# Substitutions in a minibinder against a molybdenum cofactor synthesis domain protein

The starting design is an 85-residue minibinder that lays two helices against its target, a molybdenum cofactor synthesis domain protein from Cellulosilyticum.

Target: MGKNKAKKKEKEERKVFTAGIITTSDGLASGKEEDESGHLLDFMLKDRGFEIKYYIVIPDEIDRIQEALVMLCDDLKVDLVLTTGGVGFRKRDITPEATQGVLDKEVPGISEALRSYHLQYNSRTMLSRGVSGIRRNTLIINLPGDVKGVRSSFESIIDTIYEGLEIMATD

Starting design: MREYFRRRREEARREFEEGVEQFNEALREAKREAAREAGEDVGDDAEVEYTESDRLAIPNFLRDADEYLRARLSYLDEAEEEAEQ

Predicted structure:
């Protein structure tokens, strides 16, 4: 039976997508608190069928963030990276700049949707600077650092992100 | 009090150990997939050799994971000493 050579490429199959989680926070990296936001992301991604390949907490240092992003995209080749933290406008909030520095292509509509959603509840969202984009075959999305923001962000975008990952997998 | 700090240390060490195992398996699987995409007949449990890129990525991961573990353990030691006064 030589069916394997004629395998249909048109058939849609449910794929298990892989993900990485990076928490960027000087405070959490010092060990003083538990990373509730990172643990919540791990839970929510697994609940949606993702396989988590990497999770790390690192300080708000641009080179450390870029190294982690590159490792996830280039070495582990995950499908999705979610970051939490460092998206405000304080001097040490540099996750958006680190992310921009490693993107091949911006996907600004994701971050615009997140800010639009959150503005309904908190006008200080105007000061949020998260970005989203693609490096190689990985979609990278910056999320807020607080637990409530992480949950609502994830719930508001995950269905569309999943569709995006399916598109990327067939491109 | 002592039980609390003991559990927190155990959790921190467990998370570190699970993270290292998770990273190593993820790297091995990424290499198996790359080999399959190049046309090699590689099984799900096949052994793979690390490339020069892997040798650079592994130390960076271990540095980050180890620094986080050490920070958590150091904080717990200091907190326990303070609570025992």
């Amino acid at each position: 039976m030589g069916k394997n050579k004629a395998k249909k490429k048109e058939k849609e199959e449910r794929k298990v997508f892989t993900a990485g989680i990076i928490t960027t926070s000087d405070g959490l990296a010092s060990g003083k608190e538990e990373d509730e936001s990172g643990h919540l992301l791990d839970f929510m991604l697994k609940d949606r069928g993702f396989e988590i390949k990497y999770y790390i907490v690192i300080p708000d240092e641009i080179d450390r963030i870029q190294e982690a992003l590159v490792m996830l995209c280039d070495d582990l080749k995950v499908d999705l990276v979610l970051t939490t933290g460092g998206v405000g406008f304080r001097k040490r909030d540099i996750t958006p700049e680190a992310t921009q520095g490693v993107l091949d292509k911006e996907v600004p509509g994701i971050s615009e949707a997140l800010r639009s959603y959150h503005l309904q509840y908190n006008s200080r969202t105007m000061l949020s600077r998260g970005v989203s984009g693609i490096r190689r075959n990985t979609l990278i999305i910056n999320l807020p650092g607080d637990v409530k923001g992480v949950r609502s962000s994830f719930e508001s975008i995950i269905d569309t992100i999943y569709e995006g990952l399916e598109i990327m997998a067939t491109d | 009090m002592r039980e609390y700090f003991r559990r927190r240390r155990e959790e921190a060490r467990r998370e570190f150990e699970e993270g290292v195992e998770q990273f190593n398996e993820a790297l091995r699987e990424a290499k198996r997939e790359a080999a399959r995409e190049a046309g090699e007949d590689v099984g799900d449990d096949a052994e793979v050799e690390y490339t020069e890129s892997d040798r650079l990525a592994i130390p960076n991961f271990l540095r980050d994971a180890d620094e986080y573990l050490r920070a958590r353990l150091s904080y717990l030691d200091e907190a326990e000493e303070e609570a025992e006064q």

The binder's first helix sets Phe23 against target Tyr54, Met71 and Leu76. Its second helix runs from target Asp75, past Ile56 and Arg64, to the loop at Gly31. Every structure and binding effect here comes from a prediction model, so each is presumably a reasonable guess, but none is measured.

Each variant is built from and compared with the template, the best design so far.

## Q22R

Binder Gln22, in helix 1, hydrogen-bonds to the backbone of target Ile52 and rests against Lys53. Does arginine here damage the interface?

Prediction: No, it likely benefits binding greatly, and this variant becomes the template. Arg22 still meets Lys53 but loses the hydrogen bond, and binder Ala26 leaves target Leu76. These contacts do not explain the gain.

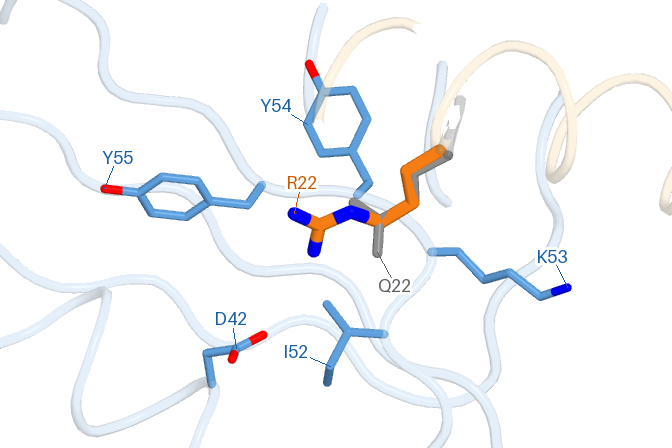
Q22R near target Ile52 and Lys53, with the old side chain gray, the new one orange and target residues blue. In every panel, a dashed line is a polar contact in that particular model; the text goes by what most predictions agree on, which may be fewer bonds.

## G19N

Binder Gly19, in helix 1, has no lasting contact with the target. How does asparagine alter the interaction?

Prediction: It leaves the interaction about the same, so the template stays. Asn19 hydrogen-bonds to the backbone of target Tyr55, while binder Arg22 shifts from target Lys53 to Ile52. The new bond may only repay the cost of displacing water.

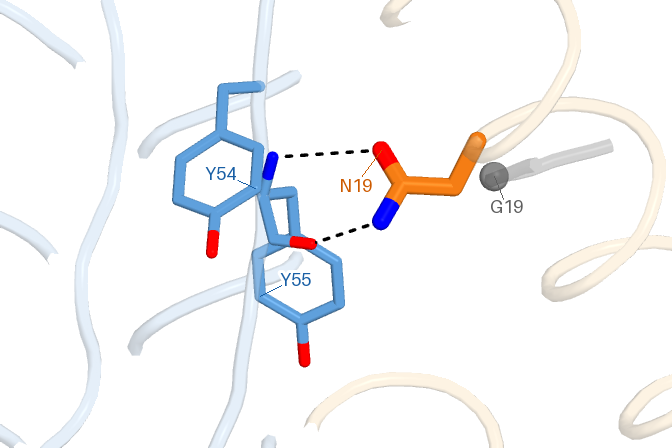
G19N beside target Tyr54 and Tyr55.

## D54T

Binder Asp54, in helix 2, sits near target Asp75, another negative charge. Does threonine make this a weaker binder?

Prediction: Yes, weaker, so Asp54 stays. Thr54 hydrogen-bonds to Asp75, but binder Ser53 loses its own bond to that residue. The exchange may cost more than the relief from repulsion returns.

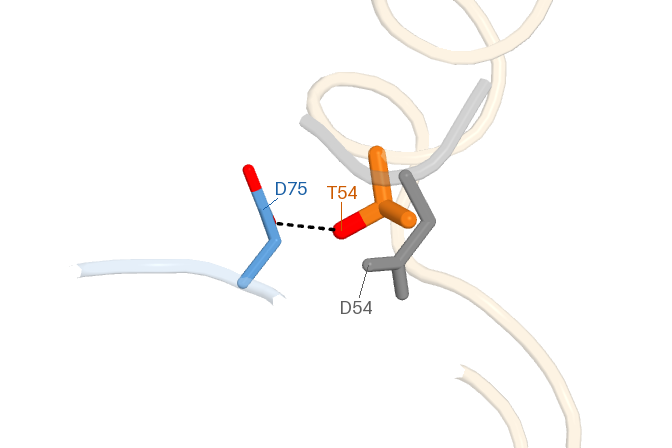
D54T beside target Asp75.

## E15T

Binder Glu15, in helix 1, lies near the similarly charged target Glu34. Does threonine make this a better binder?

Prediction: No, a worse one, and it is dropped. Thr15 makes no consistent contact, while binder Arg72 gains a hydrogen bond to the backbone of target Gly31. Neither change accounts for the loss.

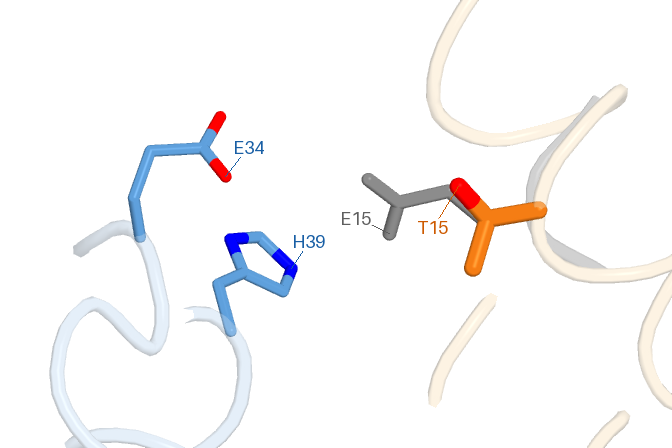
E15T with target Glu34 and His39.

## K31Y

Binder Lys31, in helix 1, only grazes target Asp75. What is the net effect of substituting tyrosine?

Prediction: A net loss in binding, so Lys31 remains. The ring finds no stable partner on the target. Lysine may offer an attraction to Asp75 that needs little direct contact.

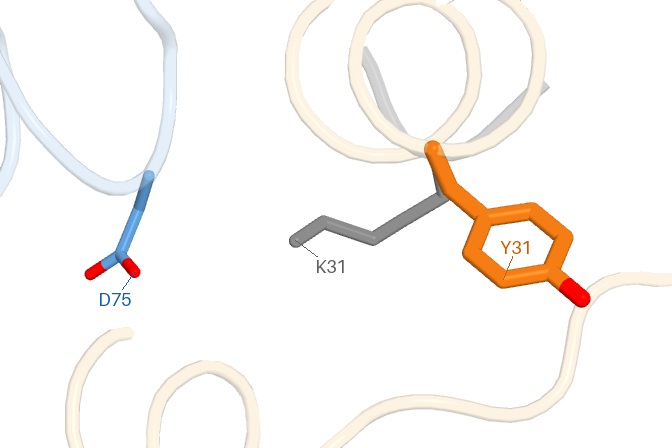
K31Y near target Asp75.

## D64Q

Binder Asp64, in helix 2, lies against target Ile56 and Ile58 and forms a salt bridge with target Arg64, close to target Glu67. Does glutamine damage the interface?

Prediction: Yes, binding likely suffers badly, and the variant is dropped. Gln64 retains only the Ile56 contact, and binder Arg22 and Arg63 lose their packing against target Lys53 and Arg64, respectively. Losing the salt bridge is a plausible cause.

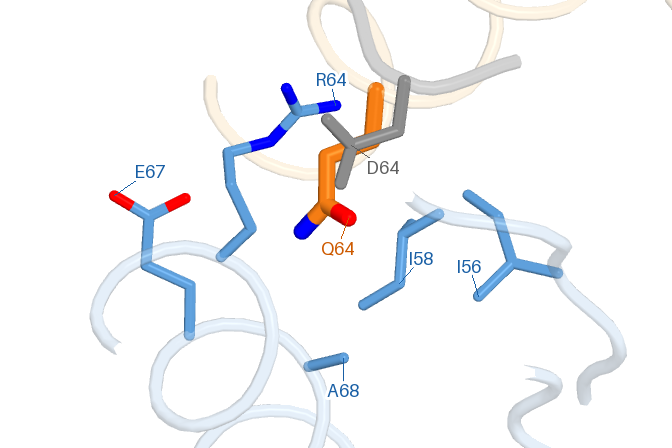
D64Q among target Ile56, Ile58, Arg64 and Glu67.

## R72E

Binder Arg72, in helix 2, touches target Gly31 and forms a salt bridge with Glu34. How does glutamate alter the interaction?

Prediction: The interaction is greatly diminished, and Arg72 stays. The binder can no longer be placed reliably, so its new contacts are unknown. Reversing the charge probably turns attraction to Glu34 into repulsion.

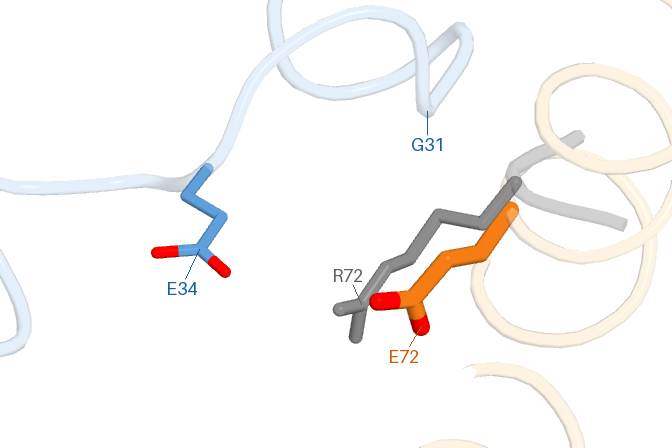
R72E with target Gly31 and Glu34.

## D64N

Binder Asp64 pairs with target Arg64 beside Ile56 and Ile58. Does asparagine, similar in shape but neutral, make this a weaker binder?

Prediction: Yes, far weaker, and the template stands. Asn64 touches both isoleucines and hydrogen-bonds to target Arg64. Since the packing survives, the missing negative charge is the likeliest explanation.

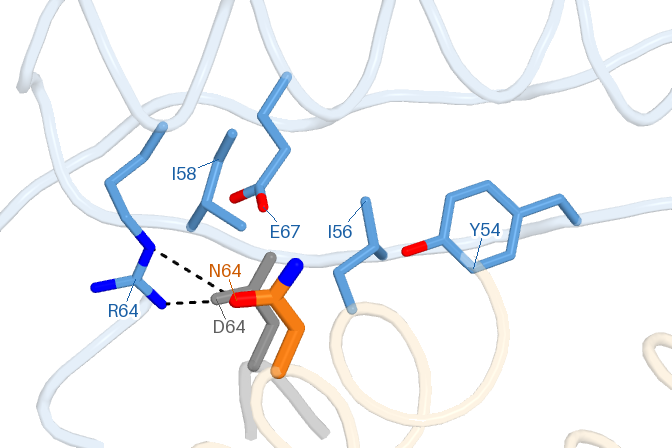
D64N among target Ile56, Ile58 and Arg64.

## A65Q

Binder Ala65, in helix 2, just brushes target Ile56. Does the longer glutamine make this a better binder?

Prediction: No, it is about the same, and Ala65 stays. Gln65 rests against Ile56 and hydrogen-bonds to the backbone of target Tyr55, but binder Phe61 loses contact with target Met71. The gains and the loss may cancel.

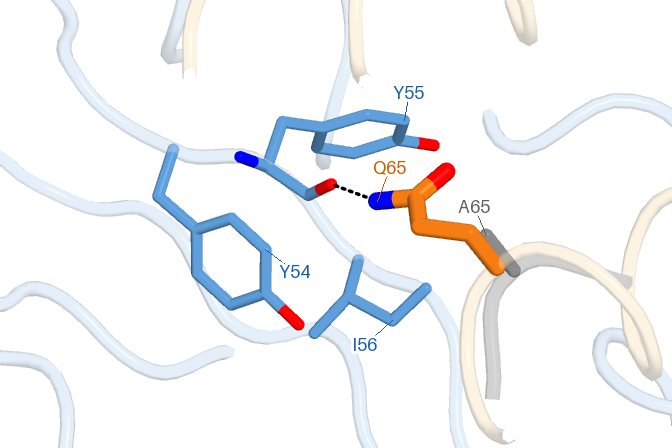
A65Q beside target Tyr54, Tyr55 and Ile56.

## D64S

Binder Asp64 reaches target Ile56, Ile58 and Arg64. What is the net effect of shortening it to serine?

Prediction: A net loss in binding, so Asp64 is kept. Ser64 touches Ile56 and hydrogen-bonds to target Arg64, probably a poor replacement for the salt bridge. The contacts do not show why serine costs less than either amide.

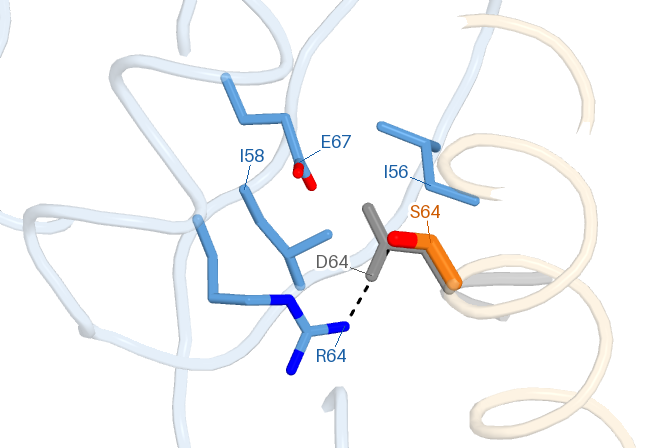
D64S with target Ile56, Ile58 and Arg64.

## E15A

Binder Glu15 holds its carboxylate near target Glu34. Does trimming it to alanine damage the interface?

Prediction: Yes, binding likely suffers, and Glu15 stays. Ala15 has no regular target partner, binder Glu11 is no longer close to Glu34, and binder Arg72 bonds to the backbone of target Gly31. Less repulsion and a new bond look favorable, leaving the loss unexplained.

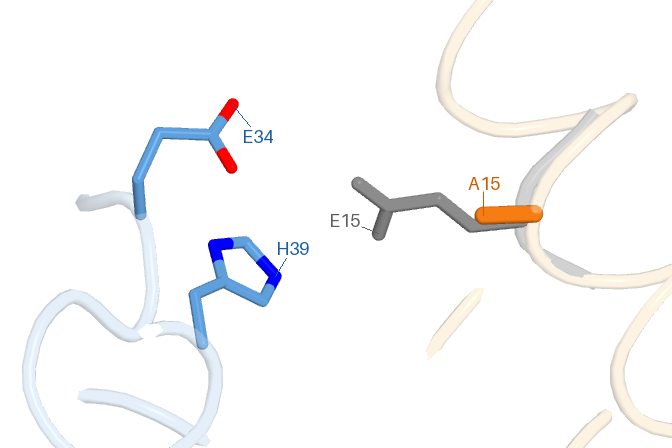
E15A with target Glu34 and His39.

## F23L

Binder Phe23, in helix 1, nestles among target Tyr54, Met71 and Leu76. How does leucine alter the interaction?

Prediction: The interaction is diminished, so Phe23 remains. Leu23 keeps Tyr54 and Leu76 but misses Met71, and binder Ser53 loses its hydrogen bond to target Asp75. The smaller side chain probably covers this hydrophobic patch less fully.

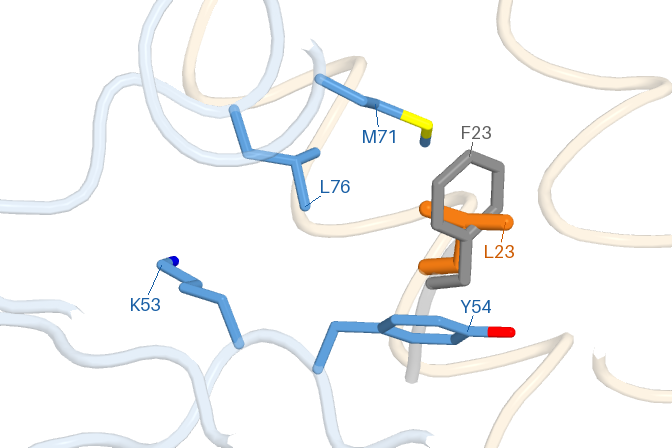
F23L among target Tyr54, Met71 and Leu76.

## E15Y

Binder Glu15 neighbors the acidic target Glu34. Does a large, neutral tyrosine make this a better binder?

Prediction: No, a worse one, and it is set aside. Tyr15 reaches target His39, and binder Arg72 again bonds to the backbone of target Gly31. With threonine, alanine and tyrosine all faring worse, glutamate may help indirectly, perhaps by positioning nearby binder side chains.

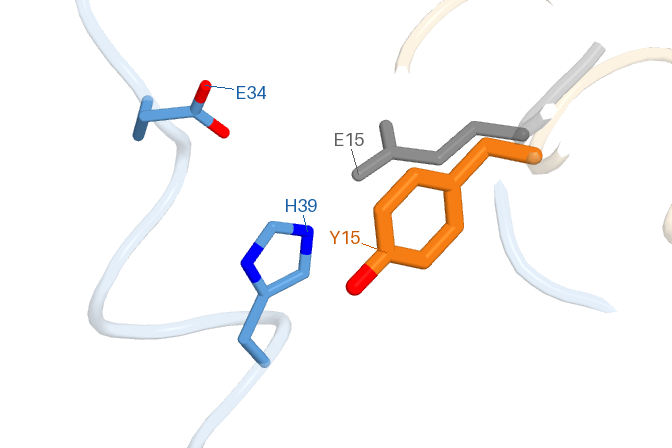
E15Y with target Glu34 and His39.

## P59R

Binder Pro59 sits in helix 2 without any persistent target contact. What is the net effect of substituting arginine?

Prediction: A net gain in binding, and P59R joins Q22R in the template. Arg59 does not engage the target either, but binder Ala26 regains target Leu76 while binder Arg72 loses its packing against target Gly31. Proline disrupts helical hydrogen bonding, so removing it may steady the helix, though the added charge could also contribute.

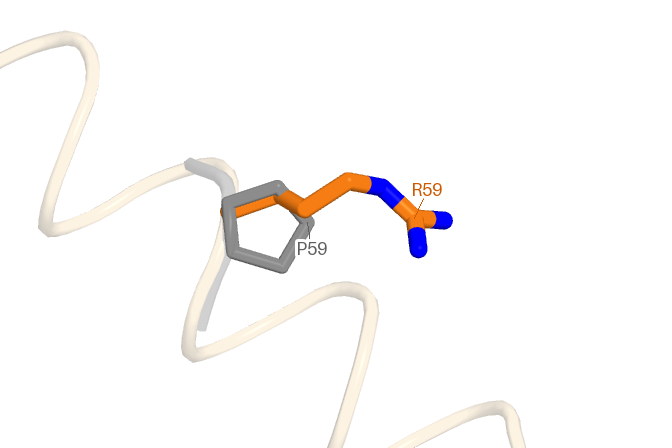
P59R, with no target residue near enough to be drawn.

## R22Y

Binder Arg22 leans on target Lys53, near the positive charge of Lys46. Does tyrosine damage the interface?

Prediction: Yes, binding likely suffers severely, and Arg22 stays. Tyr22 has no steady hold on the target, and binder Ala26 loses target Leu76. A rigid ring may be unable to lie along Lys53 as a flexible chain does.

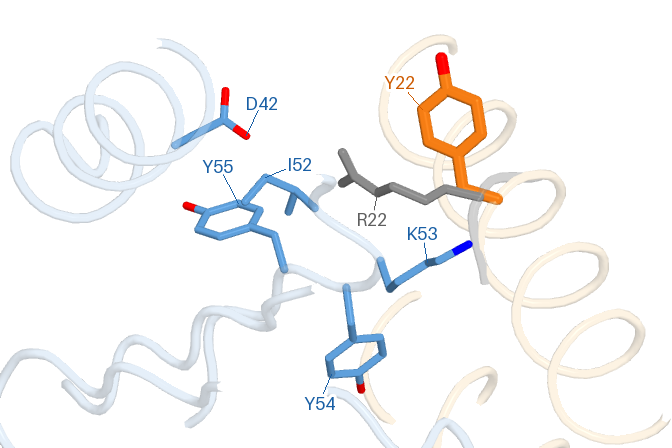
R22Y near target Asp42, Ile52 and Lys53.

## D64Y

Binder Asp64 still contacts target Ile56 and Ile58 and pairs with target Arg64. How does tyrosine alter the interaction?

Prediction: The interaction is sharply diminished, and the template is unchanged. Tyr64 lies against target Ile56 and Arg64 and hydrogen-bonds to target Glu67. These contacts apparently cannot replace the salt bridge and the fit against Ile58.

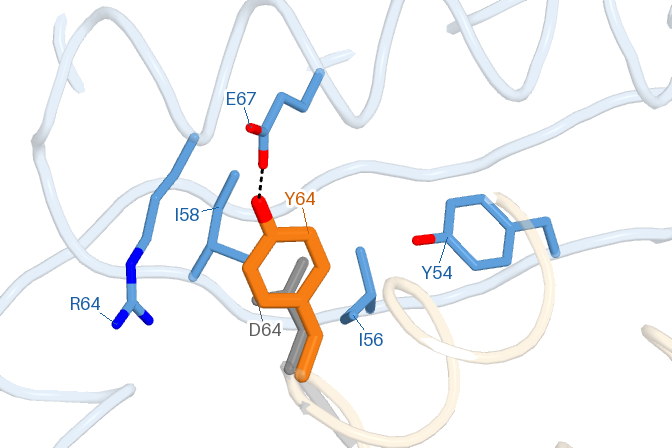
D64Y among target Ile56, Ile58, Arg64 and Glu67.

## What this target wants from a binder

The best design carries Q22R and P59R. It is predicted to bind far better than the start, with a confidently modelled interface.

Final design: MREYFRRRREEARREFEEGVERFNEALREAKREAAREAGEDVGDDAEVEYTESDRLAIRNFLRDADEYLRARLSYLDEAEEEAEQ

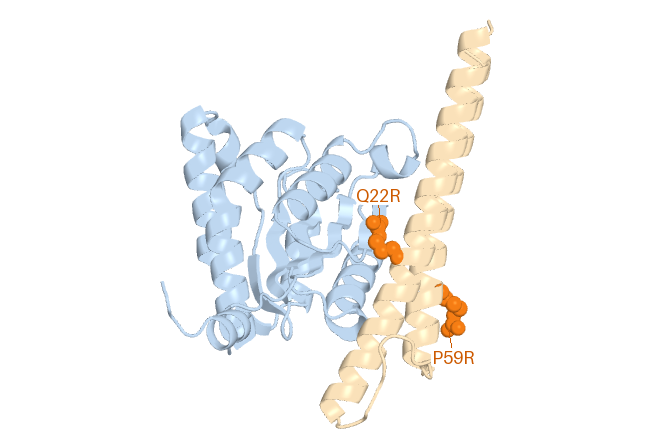
The final complex, with the target pale blue, the binder pale orange and the Q22R and P59R side chains as orange spheres.

The predictions favor hydrophobic cover for target Tyr54, Met71 and Leu76, supplied by binder Phe23, Ala26, Leu27, Ala30, Ala57 and Phe61, with phenylalanine preferred to leucine at 23. Binder Tyr68, Ala71 and Tyr75 extend the interface along target Ala29 to Lys32.

They also favor specific charges on the binder: aspartate at 64, facing target Arg64, and arginine over glutamate at 72, although Arg72 is not among the final design's steady contacts. Arginine is the best residue tried at 22 and 59, and binder Glu15, Lys31 and Asp54 are worth keeping.

The predictions argue against neutralizing binder position 64, reversing the charge at 72 or placing tyrosine at 22. They give no reward for extra hydrogen bonds to the backbone of target Tyr55, and they penalize every tested removal of an apparent charge clash at binder positions 15 and 54.